# Mutating a nanobody against a VapC toxin

A tyrosine at the end of a short helix marked this binding site, with leucines, isoleucines and a tryptophan nearby. The target was a type II toxin-antitoxin system VapC family toxin from an Omnitrophica bacterium, and the binder was a nanobody. All structures and binding effects here were computed, and only experiments could confirm them.

Target sequence: MGIFEMNGYLLDTHIRIWYLYGSDRITEQTKTIMESTSSDCWISPISVREIGVLTMKGKITLESDLRDWVERTLSILPLRIAPLNLEISIRSCEIDLATGDPADHIILATAEVLDLHLITADQALLEQKYVKALF

Starting nanobody: QVQLQESGGGLVQAGGSLRLSCAASGTTIGSSIMGWYRQAPGKQREWVAGISSSGRTGYADFVKGRFTISRDNAKNTVFLQMNSLKPEDTAVYYCNRLRLYVNDRSVPWGKGTQVTVSS

Backbone model:
Amino acid sequence: MGIFEMNGYLLDTHIRIWYLYGSDRITEQTKTIMESTSSDCWISPISVREIGVLTMKGKITLESDLRDWVERTLSILPLRIAPLNLEISIRSCEIDLATGDPADHIILATAEVLDLHLITADQALLEQKYVKALF
Amino acid sequence: QVQLQESGGGLVQAGGSLRLSCAASGTTIGSSIMGWYRQAPGKQREWVAGISSSGRTGYADFVKGRFTISRDNAKNTVFLQMNSLKPEDTAVYYCNRLRLYVNDRSVPWGKGTQVTVSS
């Protein structure tokens, strides 16, 4: 057996949340990918910030403060942490995406720069042509 | 409505063992990530251990291999096996499921089960 190519996937914020919370909104395809030993799953630090903002706005409530919540959930369901570097930051401003949401721009740029597929339920992210996106 | 009941606590000497149980009623918990938490007097509640629906486990650093979380979905129950107990482990222990709470709803906590480790 030679070296196997791992399939790399960047999860958007909602996918991470739905999977962690056992939501029926997550598809069976997405669950299969996330549970496969041949999948290499990533999250952007911007998704962690998005979760924190939702908490600050009262849109969601976490069982603990954000730092504990992140450490705990990564311990149970580890993901690789994508960098938020200069190249990704610049590229996020160059991408033409219908949404004005800065987090979506960063997530898309992260997937493109790292050559990852994007797992998302967001229609704008599913319809863009920069990376393969699926749900 | 889901209800979680913690049991198995007690008084134990340092170096001893206890097995905590978290029994769920009102729905199955097999699809949920479950966790154990503890709160010592005058301290904030802290996470101890967690277990995913597929059986992956995670532990706080202070556990250092002494505790094991497990689940038995047929019994709708989660366990915490606590070995090599130290006086610092004295606390009320709670279980909870990882759930999305929206629109400023607070996280519901049960009564917990007291663990007291004497030196």

Numbering runs sequentially along each chain, without an antibody scheme. Mutations always refer to the binder. Each mutant was built on and compared with the running best, initially the starting nanobody.

## 1. S52R + R99K + Y101W

In the binder, Ser52 of CDR2 rested on target Leu77, while the CDR3 backbone at Arg99 and Tyr101 hydrogen-bonded to target Glu63 and Thr61. The mutations rendered the binder far less potent in the prediction and were dropped. No reliable pose emerged, leaving the cause unknown.

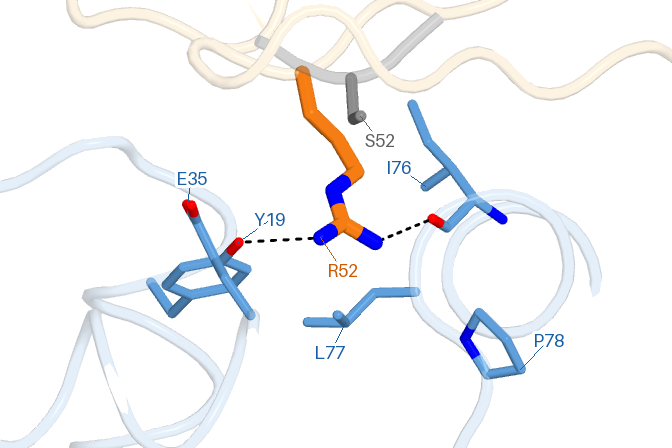
S52R near target Glu35, Ile76 and Leu77, with the old side chain gray, the new one orange and target residues blue. Here and below, any dashes link polar atoms that lie close in one sampled model; the text goes by what most predictions agree on, which may be fewer bonds.

## 2. R99G

Binder Arg99 held target Glu63 through its backbone. The predicted interaction benefited from R99G, which became the running best. Glycine paired backbone to backbone with Glu63, and binder Leu100 gained target Leu62 and Trp69 while leaving Ile60. Removing the side chain probably let CDR3 settle differently.

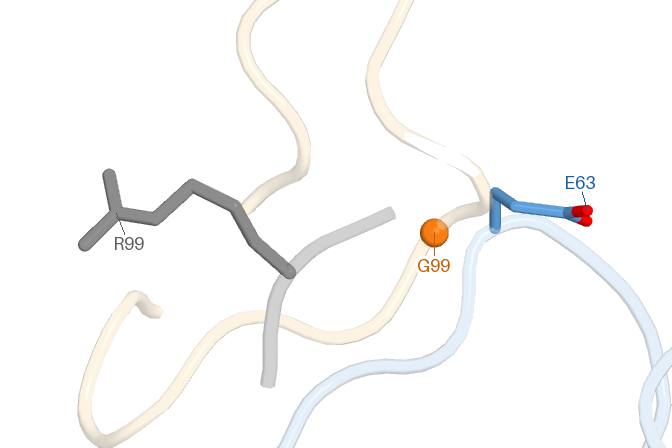
R99G beside target Glu63, with the old binder laid onto the new pose.

## 3. G99N + L100P + Y101F + N103D

Binder Gly99, Tyr101 and Asn103 made backbone bonds to target Glu63, Thr61 and Lys59, and Leu100 lay against target Ile17, Leu62 and Trp69. This form was predicted to grip less tightly and was discarded. Binder Phe101 took over the greasy patch and Pro100 bonded to Glu63, but the Thr61 and Lys59 pairings vanished, suggesting a costly shift of the loop.

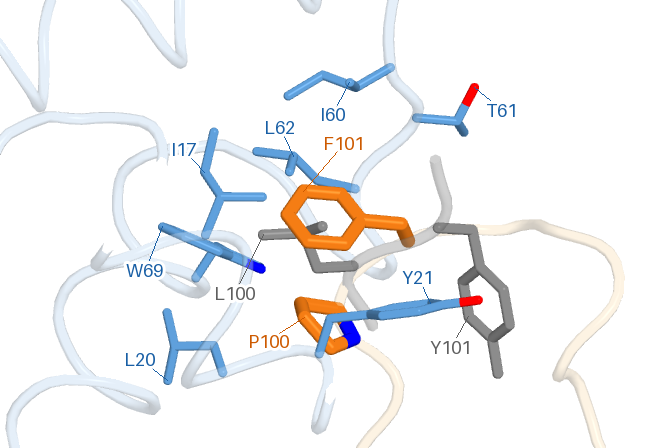
L100P and Y101F among target Ile17, Tyr21, Leu62 and Trp69.

## 4. S54L

Binder Ser54, in CDR2, had no lasting target contact. Following S54L, the modelled complex was about equally stable, so the running best stood. Leucine leaned on target Glu35 and bonded to it through the backbone, but binder Ile33 lost target Leu77, perhaps cancelling the gain.

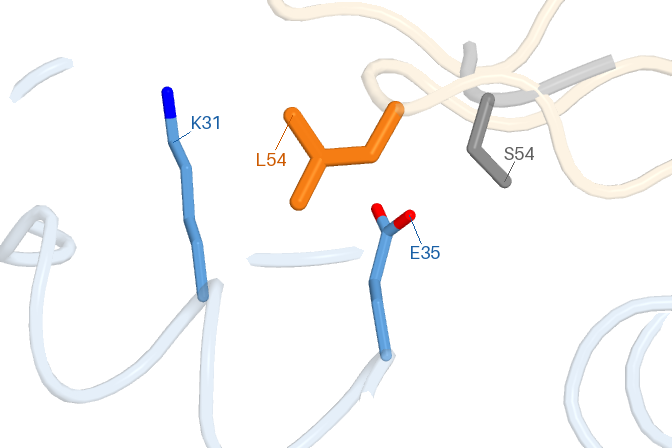
S54L near target Lys31 and Glu35.

## 5. S52P + L98F + L100N + Y101F

Binder Ser52 touched target Leu77, Leu98 touched Arg72 and Thr73, Leu100 filled the patch by Ile17, and Tyr101 paired with Thr61. The mutations left the binder far less potent by prediction and were rejected. It could not be placed reliably; polar asparagine in a hydrophobic patch was one possible cause.

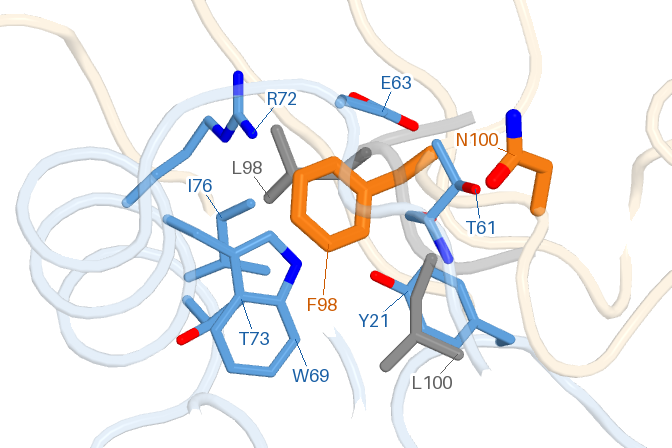
L98F and L100N near target Tyr21, Trp69, Arg72 and Thr73.

## 6. S52A + L98V + V102L + R105E

Binder Ser52 met target Leu77, Leu98 met Arg72 and Thr73, Val102 met Tyr21, and Arg105 grazed Thr61. The computed interaction benefited, giving a new running best. Binder Ala52 kept Leu77, Val98 lay on target Arg72 and Ile76, Leu102 added target Ile60, and Glu105 hydrogen-bonded to Tyr21. Closer hydrophobic fit and an acceptor for the tyrosine hydroxyl may both have helped.

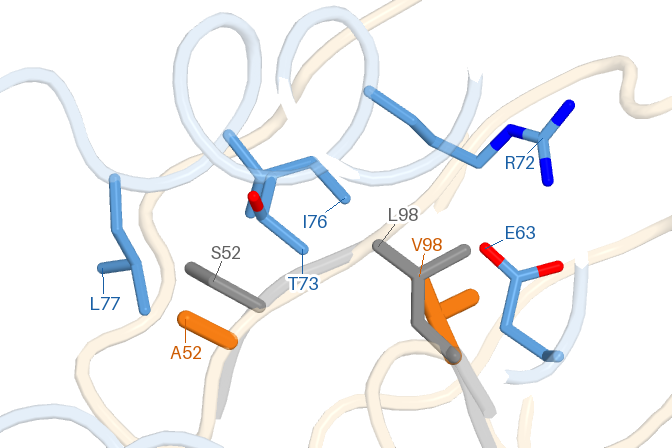
L98V and S52A near target Arg72, Ile76 and Leu77.

## 7. S54I + Y59F + L100Y

Binder Ser54 now touched target Glu35, Tyr59 brushed Ser75, and Leu100 nestled among Ile17, Tyr21 and Leu62. This form was expected to grip far less tightly and was set aside. With no dependable pose, crowding by tyrosine at binder position 100 was only a guess.

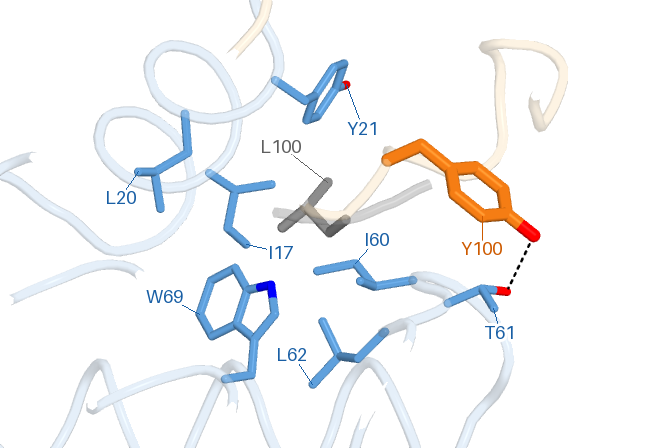
L100Y among target Ile17, Leu20, Tyr21 and Leu62.

## 8. R97L + Y101G + N103Y

Binder Arg97 skimmed target Tyr21, and Asn103 skimmed Lys59 and Thr61. Binder Tyr101 paired with Thr61 and lay against target Glu63. Following these mutations, the predicted complex was far less stable, and none was kept. The pose was uncertain, though glycine may have loosened the segment pairing with Thr61.

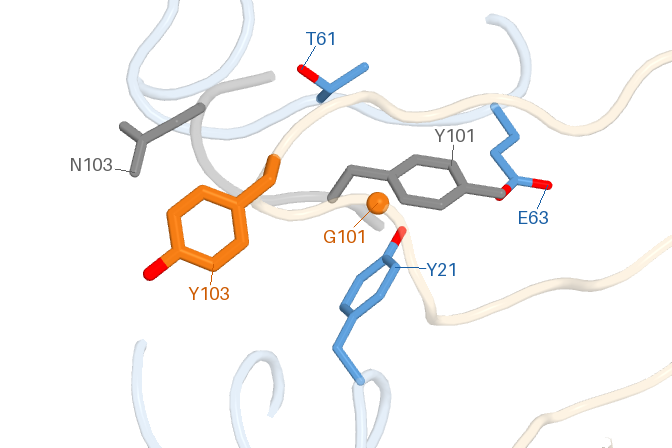
Y101G and N103Y near target Tyr21, Thr61 and Glu63.

## 9. S31N + I33V + S54L + L102G

In CDR1, binder Ser31 bonded to target Gly22, and Ile33 covered Leu20, Ile76 and Leu77. Binder Ser54 touched target Glu35, and Leu102 touched Tyr21 and Ile60. The mutations rendered the binder far less potent in the model and were abandoned. Binder Asn31 reached target Lys31 and Leu54 reached Thr32, but Val33 traded both target leucines for Tyr19, and Gly102 hardly met Tyr21. Lost hydrophobic cover probably dominated.

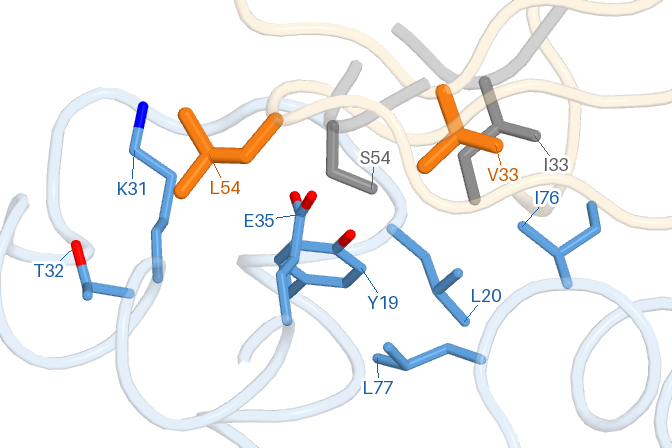
I33V and S54L near target Tyr19, Thr32, Glu35 and Ile76.

## 10. I33A + T57N + G58R

Binder Ile33 covered target Leu20, Ile76 and Leu77, while Thr57 and Gly58 in CDR2 grazed Ser75 and Ile76. The predicted interaction suffered, and the running best was unchanged. Binder Arg58 settled on Ser75 and Ile76, but Ala33 retained only Leu77, and Gly99 lost its backbone pairing with target Glu63. Alanine was plausibly too small.

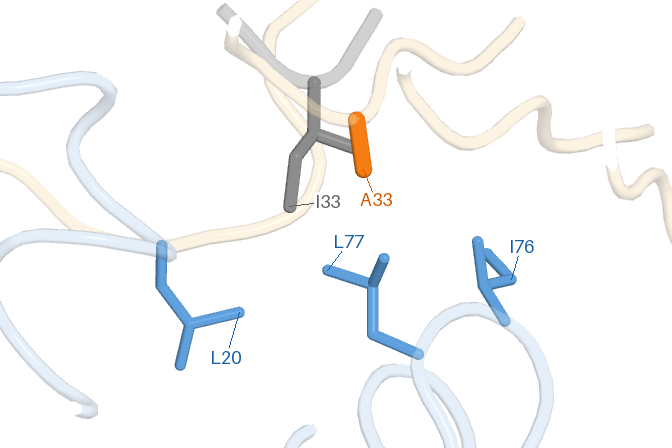
I33A facing target Leu20, Ile76 and Leu77.

## 11. V107I

Binder Val107, late in CDR3, had no persistent target contact. The V107I form was predicted to grip about as tightly and was not adopted. Isoleucine also stayed clear, so its extra carbon presumably had nothing to act on.

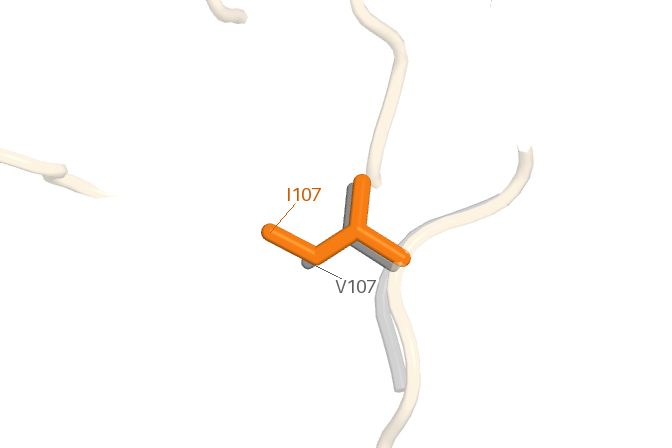
V107I, with no target residue close enough to draw.

## 12. S31H + V98F + G99Y + Y101I

Binder Ser31 contacted target Gly22, and Val98 contacted Arg72 and Ile76. The backbone of binder Gly99 bonded to target Glu63 and Trp69, and that of Tyr101 to Thr61. With these mutations the computed complex was far less stable, so they were dropped. No trustworthy pose resulted; adjacent rings may have overfilled a tight space.

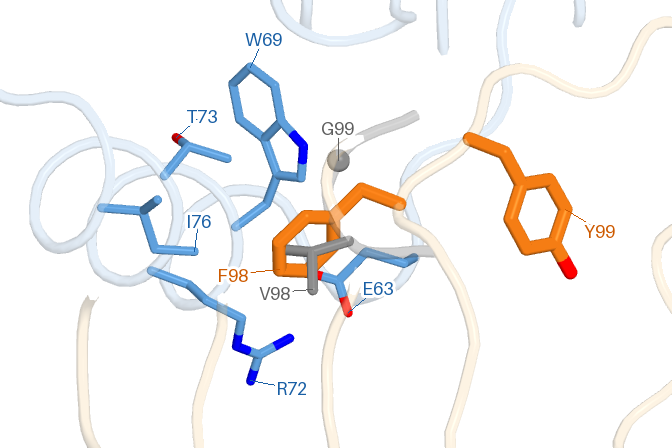
G99Y and V98F near target Glu63, Trp69 and Arg72, with the variant laid onto the earlier design's pose.

## 13. S32Y + N103E + V107I

Binder Ser32 brushed target Tyr21, Asn103 brushed Lys59 and Thr61, and Val107 made no steady contact. The mutations rendered the binder more potent in the prediction, making this the running best. None of the new side chains engaged the target firmly, so the contacts did not explain the gain.

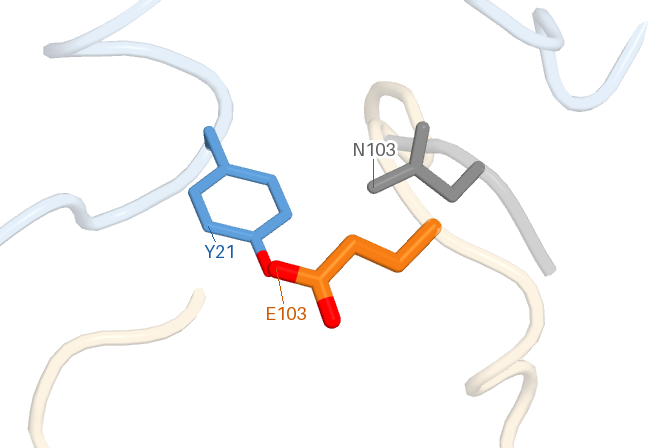
N103E with target Tyr21.

## 14. S31N + S54L + R97K + D104G

Binder Ser31 grazed target Gly22, Ser54 touched Glu35, Arg97 lay on Tyr21 and bonded to its backbone, and Asp104 had no steady partner. The modelled interaction benefited, and this mutant became the running best. Binder Asn31 hydrogen-bonded to target Lys31, Leu54 spread over target Lys31, Thr32 and Glu35, and Lys97 kept the Tyr21 bond. Wider coverage of that helix may have helped, although S54L alone had been neutral earlier.

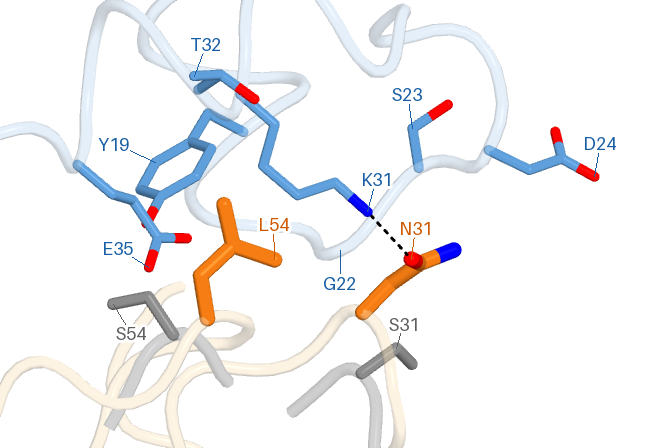
S54L and S31N near target Gly22, Lys31, Thr32 and Glu35.

## 15. G99V

Binder Gly99 made backbone bonds to target Glu63 and Trp69. The G99V form was predicted to grip far less tightly and was rejected. Valine kept those bonds and added contact with target Leu20, Trp69 and Thr73, but binder Val98 lost target Ile76 and Ile33 lost Tyr19. A side chain here probably displaced its neighbours or strained the loop.

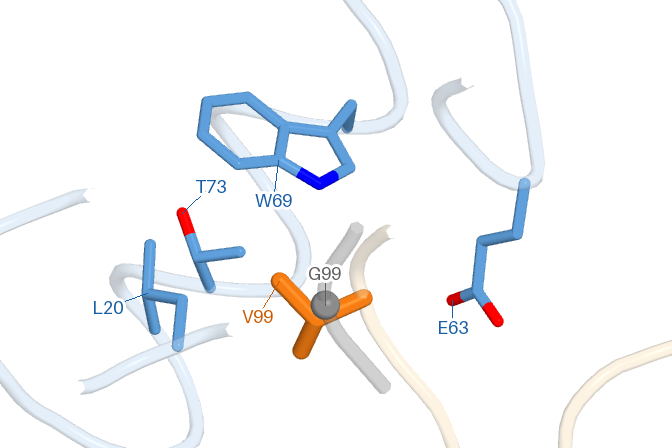
G99V among target Leu20, Glu63, Trp69 and Thr73.

## 16. R56Y + L100Y + L102I

Binder Arg56, in CDR2, bonded to the backbone of target Glu35 and touched Thr37 and Leu77. Binder Leu100 sat among target Ile17, Leu20, Tyr21 and Ile60, pairing with the Leu20 backbone, and Leu102 touched Tyr21. Following the mutations, the predicted complex was far less stable, and the running best stood. Binder Tyr56 lost the Glu35 bond, Tyr100 swapped the Leu20 pairing for a bond to Ile17, and Ile102 stayed on Tyr21. The rings may have disrupted useful hydrogen bonds.

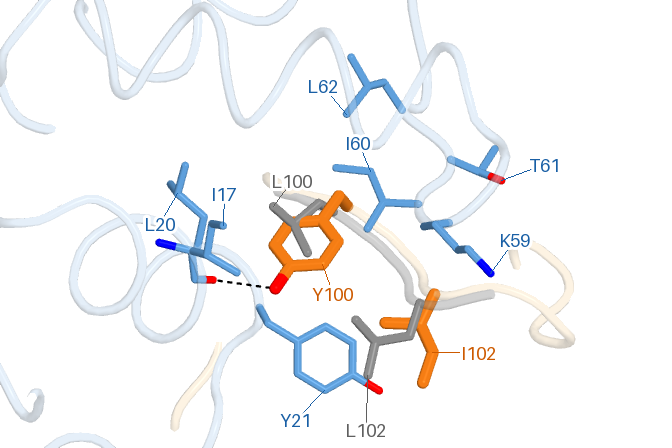
L100Y and L102I near target Ile17, Leu20, Tyr21 and Ile60.

## 17. V98R + L100Q + L102V + E105F

Binder Val98 touched target Arg72 and Ile76, while Leu100, Leu102 and Glu105 surrounded target Tyr21. The mutations made the binder far less potent by prediction and were discarded. No credible pose formed. Arginine beside Arg72 and glutamine in the greasy patch were both plausible liabilities.

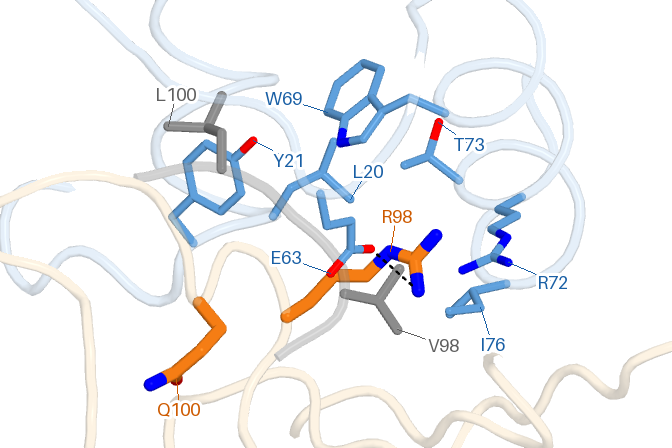
V98R and L100Q near target Leu20, Tyr21, Arg72 and Ile76.

## 18. Y32K + I33V + V98P + E103R

Binder Tyr32 touched target Gly22, Ile33 touched Tyr19 and Ile76, and Val98 touched Arg72 and Ile76. Binder Glu103 by now formed a salt bridge with target Lys59. The computed interaction suffered greatly, and the mutant was not kept. Binder Val33 held its contacts and Lys32 bonded to Gly22, but Pro98 lost Arg72 and Arg103 lost the salt bridge. Reversing that charge likely contributed.

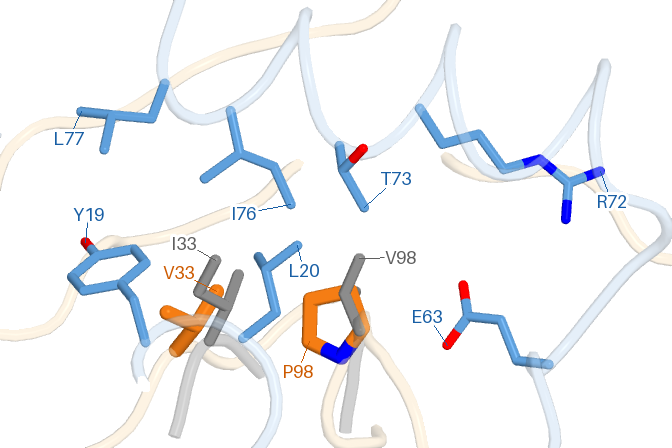
V98P and I33V near target Tyr19, Arg72 and Ile76.

## What this target wants from a binder

The overall best was mutant 14, which also carried the mutations of mutants 2, 6 and 13. It had a confidently modelled interface and was predicted to bind far better than the start.

Final nanobody: QVQLQESGGGLVQAGGSLRLSCAASGTTIGNYIMGWYRQAPGKQREWVAGIASLGRTGYADFVKGRFTISRDNAKNTVFLQMNSLKPEDTAVYYCNKVGLYLEGESIPWGKGTQVTVSS

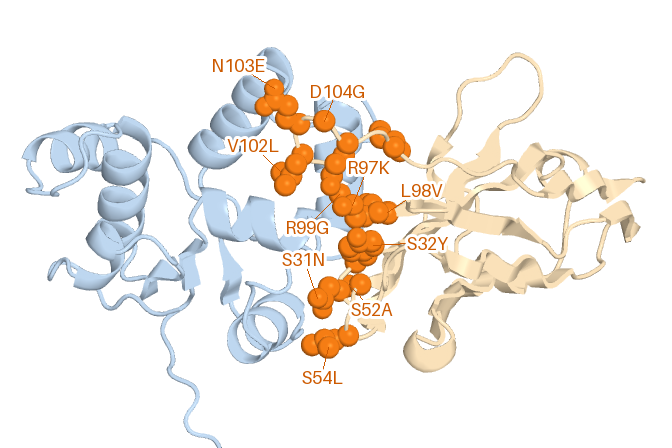
The final complex, with the target pale blue, the binder pale orange and side chains that differ from the start as orange spheres.

The predictions favored a CDR3 whose backbone bonded to target Thr61, Glu63 and Trp69. Glycine at binder position 99 had the firmest support, since single mutations tested it in both directions. Binder Leu100 and Leu102 gave aliphatic cover to the patch around target Tyr21, while Lys97 and Glu105 hydrogen-bonded to that tyrosine and Glu103 complemented target Lys59.

Beside this loop, binder Ile33, Val98, Ala52 and framework Trp47 covered the surface formed by target Arg72, Ile76 and Leu77. Binder Asn31, Leu54 and Arg56 extended the interface along the helix bearing target Lys31 and Glu35.

The predictions argued against a side chain at binder position 99. More tentatively, because these mutations came in groups, they disfavored aromatic or polar residues at 100, bulk or proline at 98, shrinking 33 or 102, replacing Tyr101, and a positive charge at 103.